A phenylalanine on one helix of the target, prophage PssSM-01 from Pseudomonas, offers its aromatic ring to a binder, with aliphatic side chains, acidic residues and a stretch of strand nearby. The binder examined here is a helical miniprotein of 90 residues. All structures and binding outcomes described are computed rather than measured.

Target sequence: MTEDQANYKRLLTLIEGAQWQAFTSEDGFALRALLLVGYIVTTVTGDGRTRLALTVKGTHYLNALRSEP

Starting binder sequence: SEEEFLKMSYKEKREYLKKGLKDLNGFPVYNNFDIAEDFSSMSPEERKEFIQEIKEAYELLVNFRKNKGLKPEEELLKQIKELIKRLESD

Computed backbone of the complex, before any changes:
Amino acid sequence: MTEDQANYKRLLTLIEGAQWQAFTSEDGFALRALLLVGYIVTTVTGDGRTRLALTVKGTHYLNALRSEP
Amino acid sequence: SEEEFLKMSYKEKREYLKKGLKDLNGFPVYNNFDIAEDFSSMSPEERKEFIQEIKEAYELLVNFRKNKGLKPEEELLKQIKELIKRLESD
């Protein structure tokens, strides 16, 4: 697993757990890439707040990253 | 509400998401729907703006790594470049 893939795994795991407060200013570029490729999306919750969430494609990618020995 | 959001036009959704993402340190907002389907429903001017936004995002990602002396990111940047080419071909 490359250093970039380890970083994507970290970010996707944080999004899965709704822990986006742990993001740093340096994470913004990787998050933008994950949005553009369709691994994450912005969404609106039932209370009207905007959040990040994994797509089906992003969930599959995260699972593949977790399965690497 | 989520139901009200889903009924919004593409432009309305984009503006609503921009306002809601301030809690994420100002990360830029992109349309989070099927890009090919949303793109085909856009006006020529909306398509132009959308493509330009993606090109600007691509250049920021490339320049950020270049300025840190890092190798280009190969996996996601390739997919973004292919997306740009596909959208420009429409």

Each step makes one replacement in the reference, the best binder so far, which is initially the starting design.

## Step 1: N32I

Provided N32I is present, the binder's hold on the target is predicted to loosen greatly. Binder loop residue N32 rests against target V41 and T42 and hydrogen-bonds to T42, including its backbone. The variant cannot be placed reliably, plausibly because an isoleucine side chain cannot form such bonds. N32 stays.

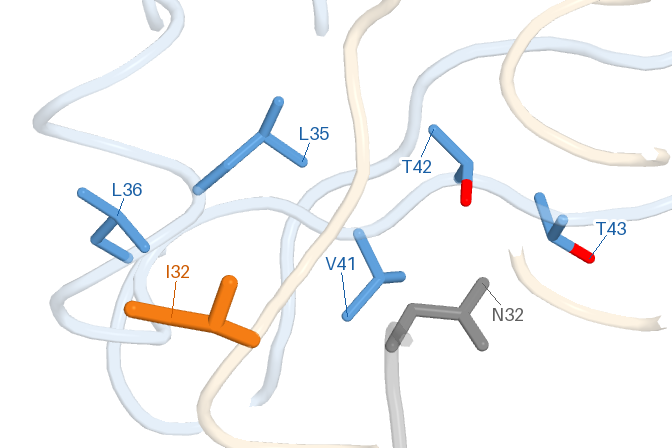
N32I overlaid on the earlier pose, with the old side chain gray, the new one orange, and target L35, L36, V41, T42 and T43 blue. Only one of the repeated predictions is pictured each time, with dashes for its possible hydrogen bonds; the text goes by what most predictions agree on, which may be fewer bonds.

## Step 2: I54W

For the I54W variant, the modelled interface binds far worse. I54, in the binder's third helix, meets target L36, whereas tryptophan leaves the binding arrangement uncertain. Its bulky indole may not fit this aliphatic contact, and isoleucine is retained.

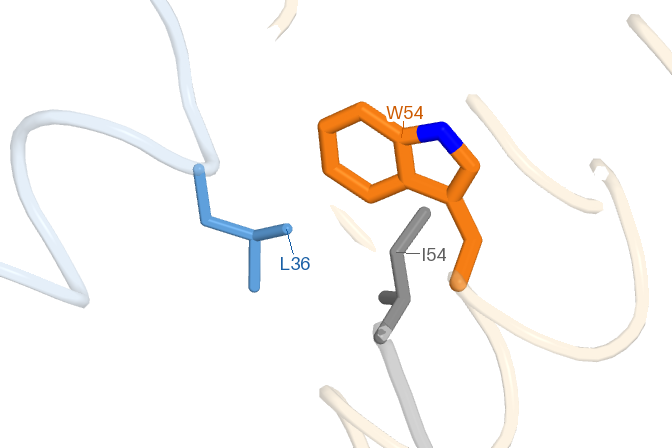
I54W beside target L36.

## Step 3: E73D

With E73D, the binder is predicted to rank far below the reference. Binder loop residue E73 touches target D4 and Y8, hydrogen-bonding to the tyrosine despite the like charge of D4. Aspartate yields no dependable complex, perhaps because it is one methylene too short to reach Y8 from here. The reference is unchanged.

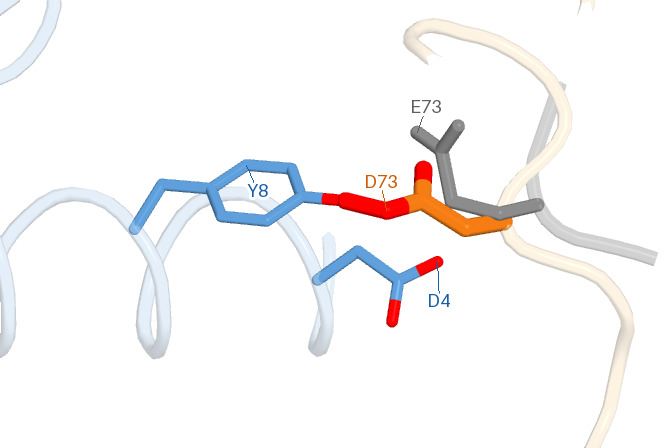
E73D with target D4 and Y8.

## Step 4: E74D

The E74D variant, modelled with the target, is seemingly a stronger binder. Binder loop residue E74 has no persistent contact, but D74 lies against target D4 and Y8. It takes over from binder E73 both the hydrogen bond to Y8 and the close approach to D4's charge, while binder F27 gains target S25. The loop may present an acceptor more comfortably from this position. E74D is carried forward.

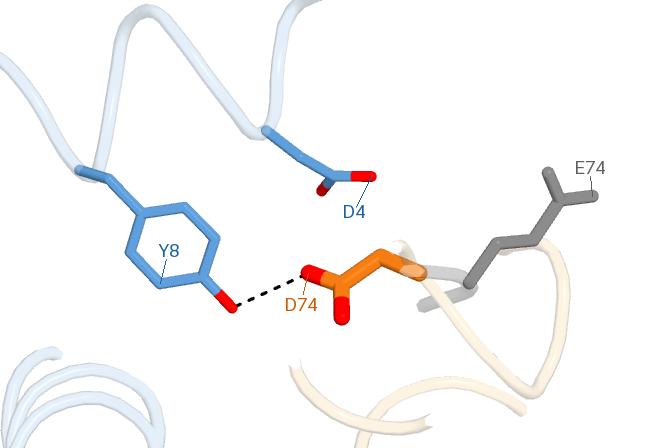
E74D with target D4 and Y8.

## Step 5: L76N

In the L76N variant, the predicted interaction is greatly weakened. L76, in the binder's fourth helix, nestles among target Y8, A33, L34, V37 and Y39. No convincing complex emerges with asparagine, whose polar amide is probably costly to bury in this hydrophobic pocket. Leucine stays.

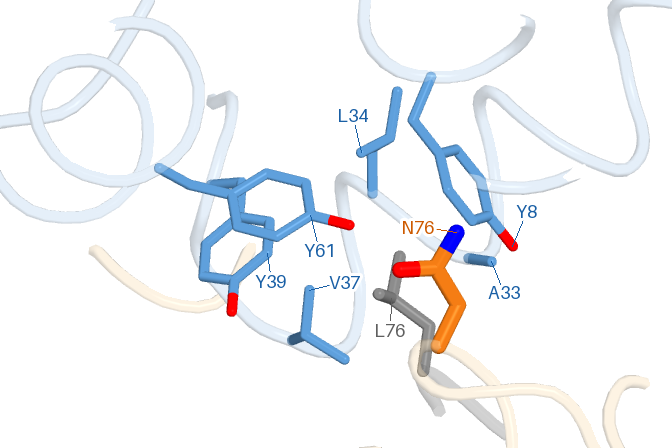
L76N overlaid on the earlier pose, among target Y8, A33, L34, V37, Y39 and Y61.

## Step 6: R65Q

Once R65Q is present, the binder's hold is expected to loosen sharply. R65, in the binder's third helix, forms a salt bridge with target D4. Glutamine leaves the binder's placement unresolved, suggesting that a neutral amide cannot stand in for the positive charge. The replacement is set aside.

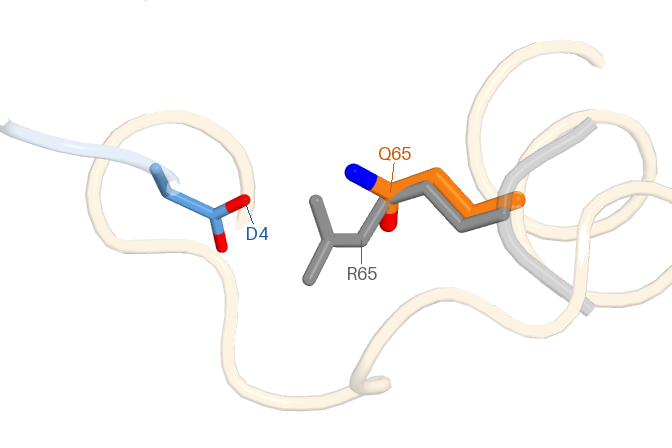
R65Q near target D4.

## Step 7: F64Y

For the F64Y variant, the computed interface binds about as well as before. Either ring, projecting from the binder's third helix, lies against target F29. The added hydroxyl appears tolerated but unhelpful, and the reference keeps F64.

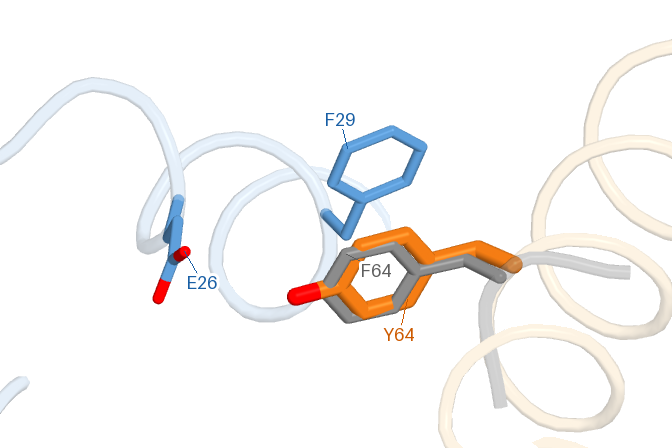
F64Y with target E26 and F29.

## Step 8: L61W

With L61W, predicted binding falls below that of the reference. L61, in the binder's third helix, contacts target F29 and A33; tryptophan keeps F29 but exchanges A33 for A30. Binder V29 also loses target G28, and binder E75 its hydrogen bond to target Q5. The fused rings may shift the surrounding interface, and the replacement is dropped.

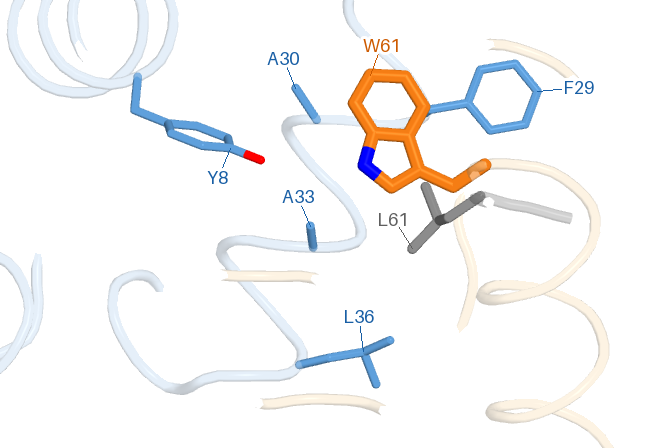
L61W among target Y8, F29, A30, A33 and L36.

## Step 9: R65H

Modelled in complex, the R65H variant appears a much weaker binder. The reference has its salt bridge from binder R65 to target D4, while the variant has no trustworthy placement. Histidine, like glutamine, is shorter than arginine and is mostly uncharged, so reach, charge or both probably matter. Arginine remains.

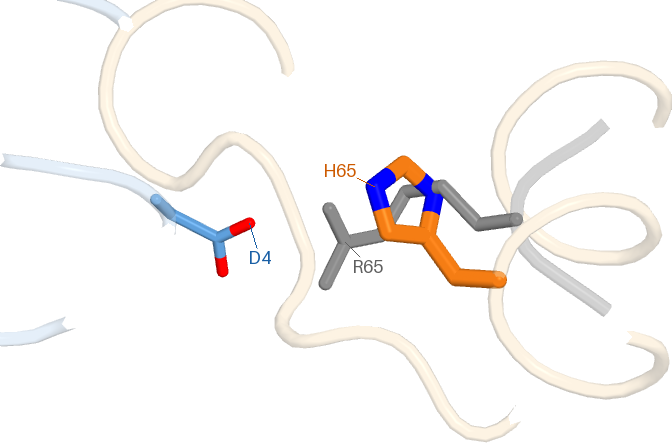
R65H overlaid on the earlier pose, near target D4.

## Step 10: L61Y

In the L61Y variant, the computed interaction is strengthened. Tyrosine preserves leucine's contacts with target F29 and A33, adds A30 and hydrogen-bonds to target Y8. Binder V29 trades target G28 for T42 and binder L60 gains target F29, although binder F27 loses target S25 and binder E75 its bond to target Q5. A single ring with a polar tip seems to suit this space better than leucine or tryptophan. L61Y joins the reference.

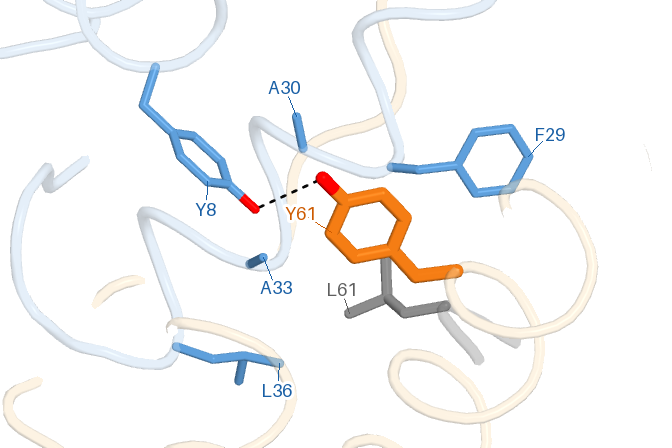
L61Y among target Y8, F29, A30, A33 and L36.

## Step 11: F5Y

With F5Y in place, the binder's hold is predicted to stay much the same. Both side chains, in the binder's first helix, touch target V44 on a strand. The shared ring presumably supplies this nonpolar contact, and F5 is kept.

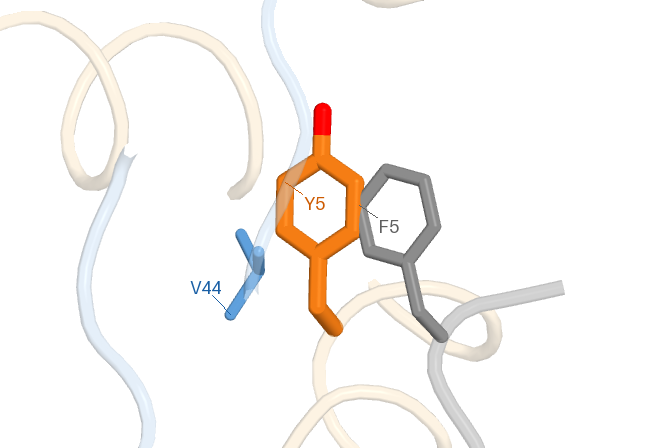
F5Y beside target V44.

## Step 12: E75P

For the E75P variant, the modelled interface binds worse. E75, in the binder's fourth helix, leans on the target's Y61 and hydrogen-bonds to it. Proline makes no lasting contact, and binder I80 loses target V37. The missing acceptor, or proline's constraint on the backbone, may be responsible. Glutamate stays.

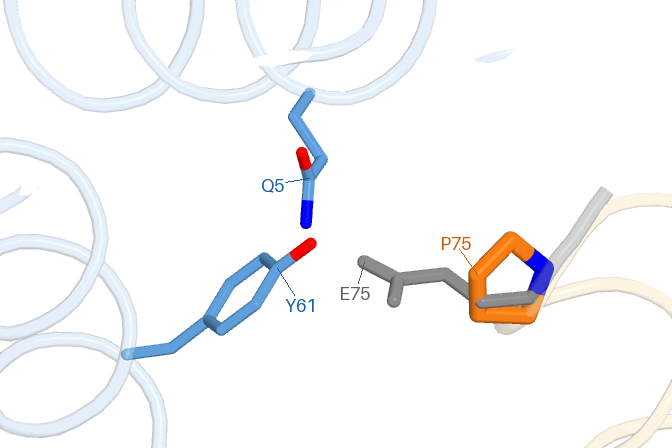
E75P with target Q5 and Y61.

## Step 13: N25L

With N25L, the binder is expected to rank above the reference. N25, in the binder's second helix, has no stable partner on the target, whereas leucine reaches target W20 and F23. Binder L24 gains target R51 and binder F27 gains target F23 and T24, though binder V29 loses target T42. Covering the aromatic patch with a nonpolar side chain probably accounts for the gain. N25L is carried forward.

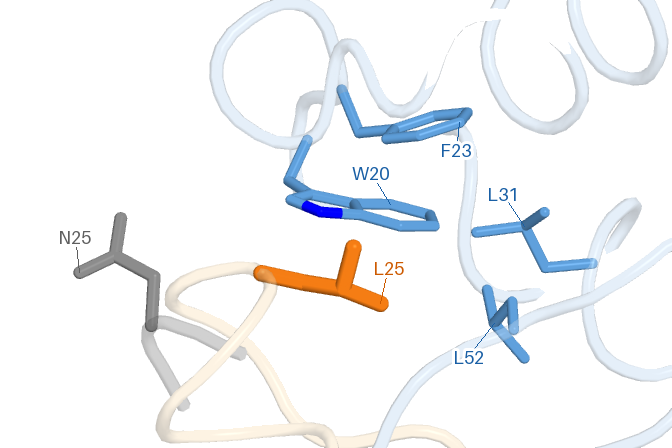
N25L among target W20, F23, L31 and L52.

## Step 14: D74F

The D74F variant, as modelled, is seemingly a far weaker binder. Phenylalanine in this binder loop still touches target Y8, but lacks aspartate's hydrogen bond to it and its contact with target D4. Removing the like-charge pairing evidently does not compensate, suggesting that a small acceptor suits the position. D74 is retained.

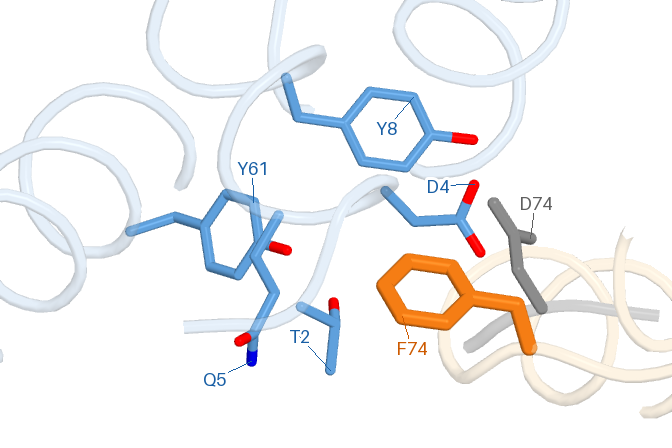
D74F with target T2, D4, Q5, Y8 and Y61.

## Step 15: I80F

In the I80F variant, the predicted interaction is greatly weakened. Both residues, in the binder's fourth helix, contact target A33 and L36. Binder Q79 loses target V37, while binder E2 gains target G46. These small shifts do not explain so large a decline, although the ring may crowd the site. Isoleucine stays.

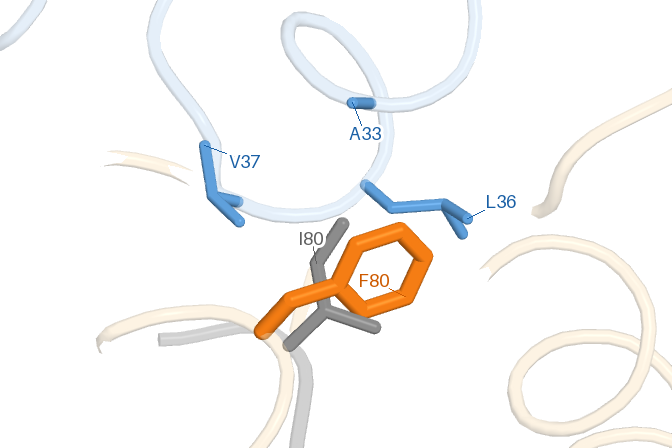
I80F with target A33, L36 and V37.

## Step 16: Y16H

When Y16H is present, the binder's computed hold is about the same. Y16, in the binder's second helix, rests on target V44 and hydrogen-bonds to the backbone of target G48; histidine only grazes G48. Those contacts may therefore contribute little. The reference keeps Y16.

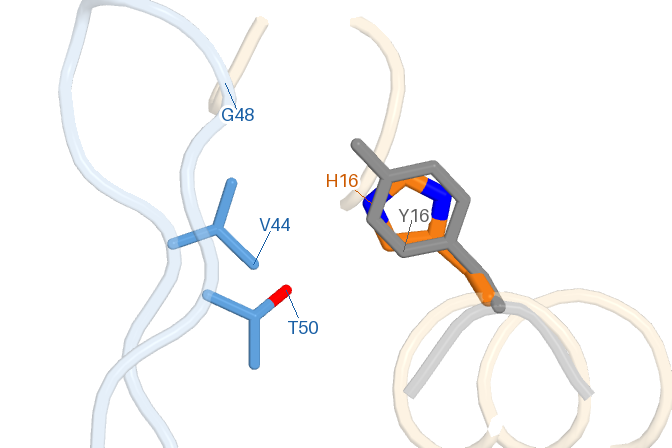
Y16H near target V44, G48 and T50.

## The resulting design

The best design of the series combines N25L, L61Y and E74D. It ranks far above the start in predicted binding, and its interface is modelled with confidence.

Final binder sequence: SEEEFLKMSYKEKREYLKKGLKDLLGFPVYNNFDIAEDFSSMSPEERKEFIQEIKEAYELYVNFRKNKGLKPEDELLKQIKELIKRLESD

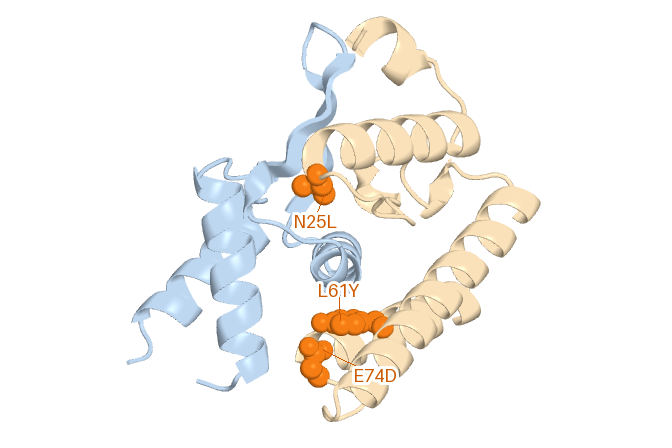
The whole final complex, with the target pale blue, the binder pale orange, and the side chains from N25L, L61Y and E74D as orange spheres.

The predictions favor aliphatic side chains on the target's hydrophobic surfaces: binder L76 in the pocket around target L34 and V37, binder I54 and I80 against target L36, and binder L25 over target W20 and F23. Against target F29 they favor single aromatic rings, with tyrosine at binder position 61 also bonding to target Y8, and either phenylalanine or tyrosine at 64.

The preferred polar partners are binder R65 for target D4, binder D74 for target Y8, and binder E75 for target Y61. Binder N32 and E73 are also best kept, although both are tested only in the starting design and neither is a steady contact in the final one. Binder positions 5 and 16 tolerate the aromatic alternatives tried. The models argue against oversized rings at binder positions 54, 61 and 80, a polar amide at 76, proline at 75, loss of arginine at 65, and nonpolar replacements for the hydrogen-bonding side chains at 32 and 74.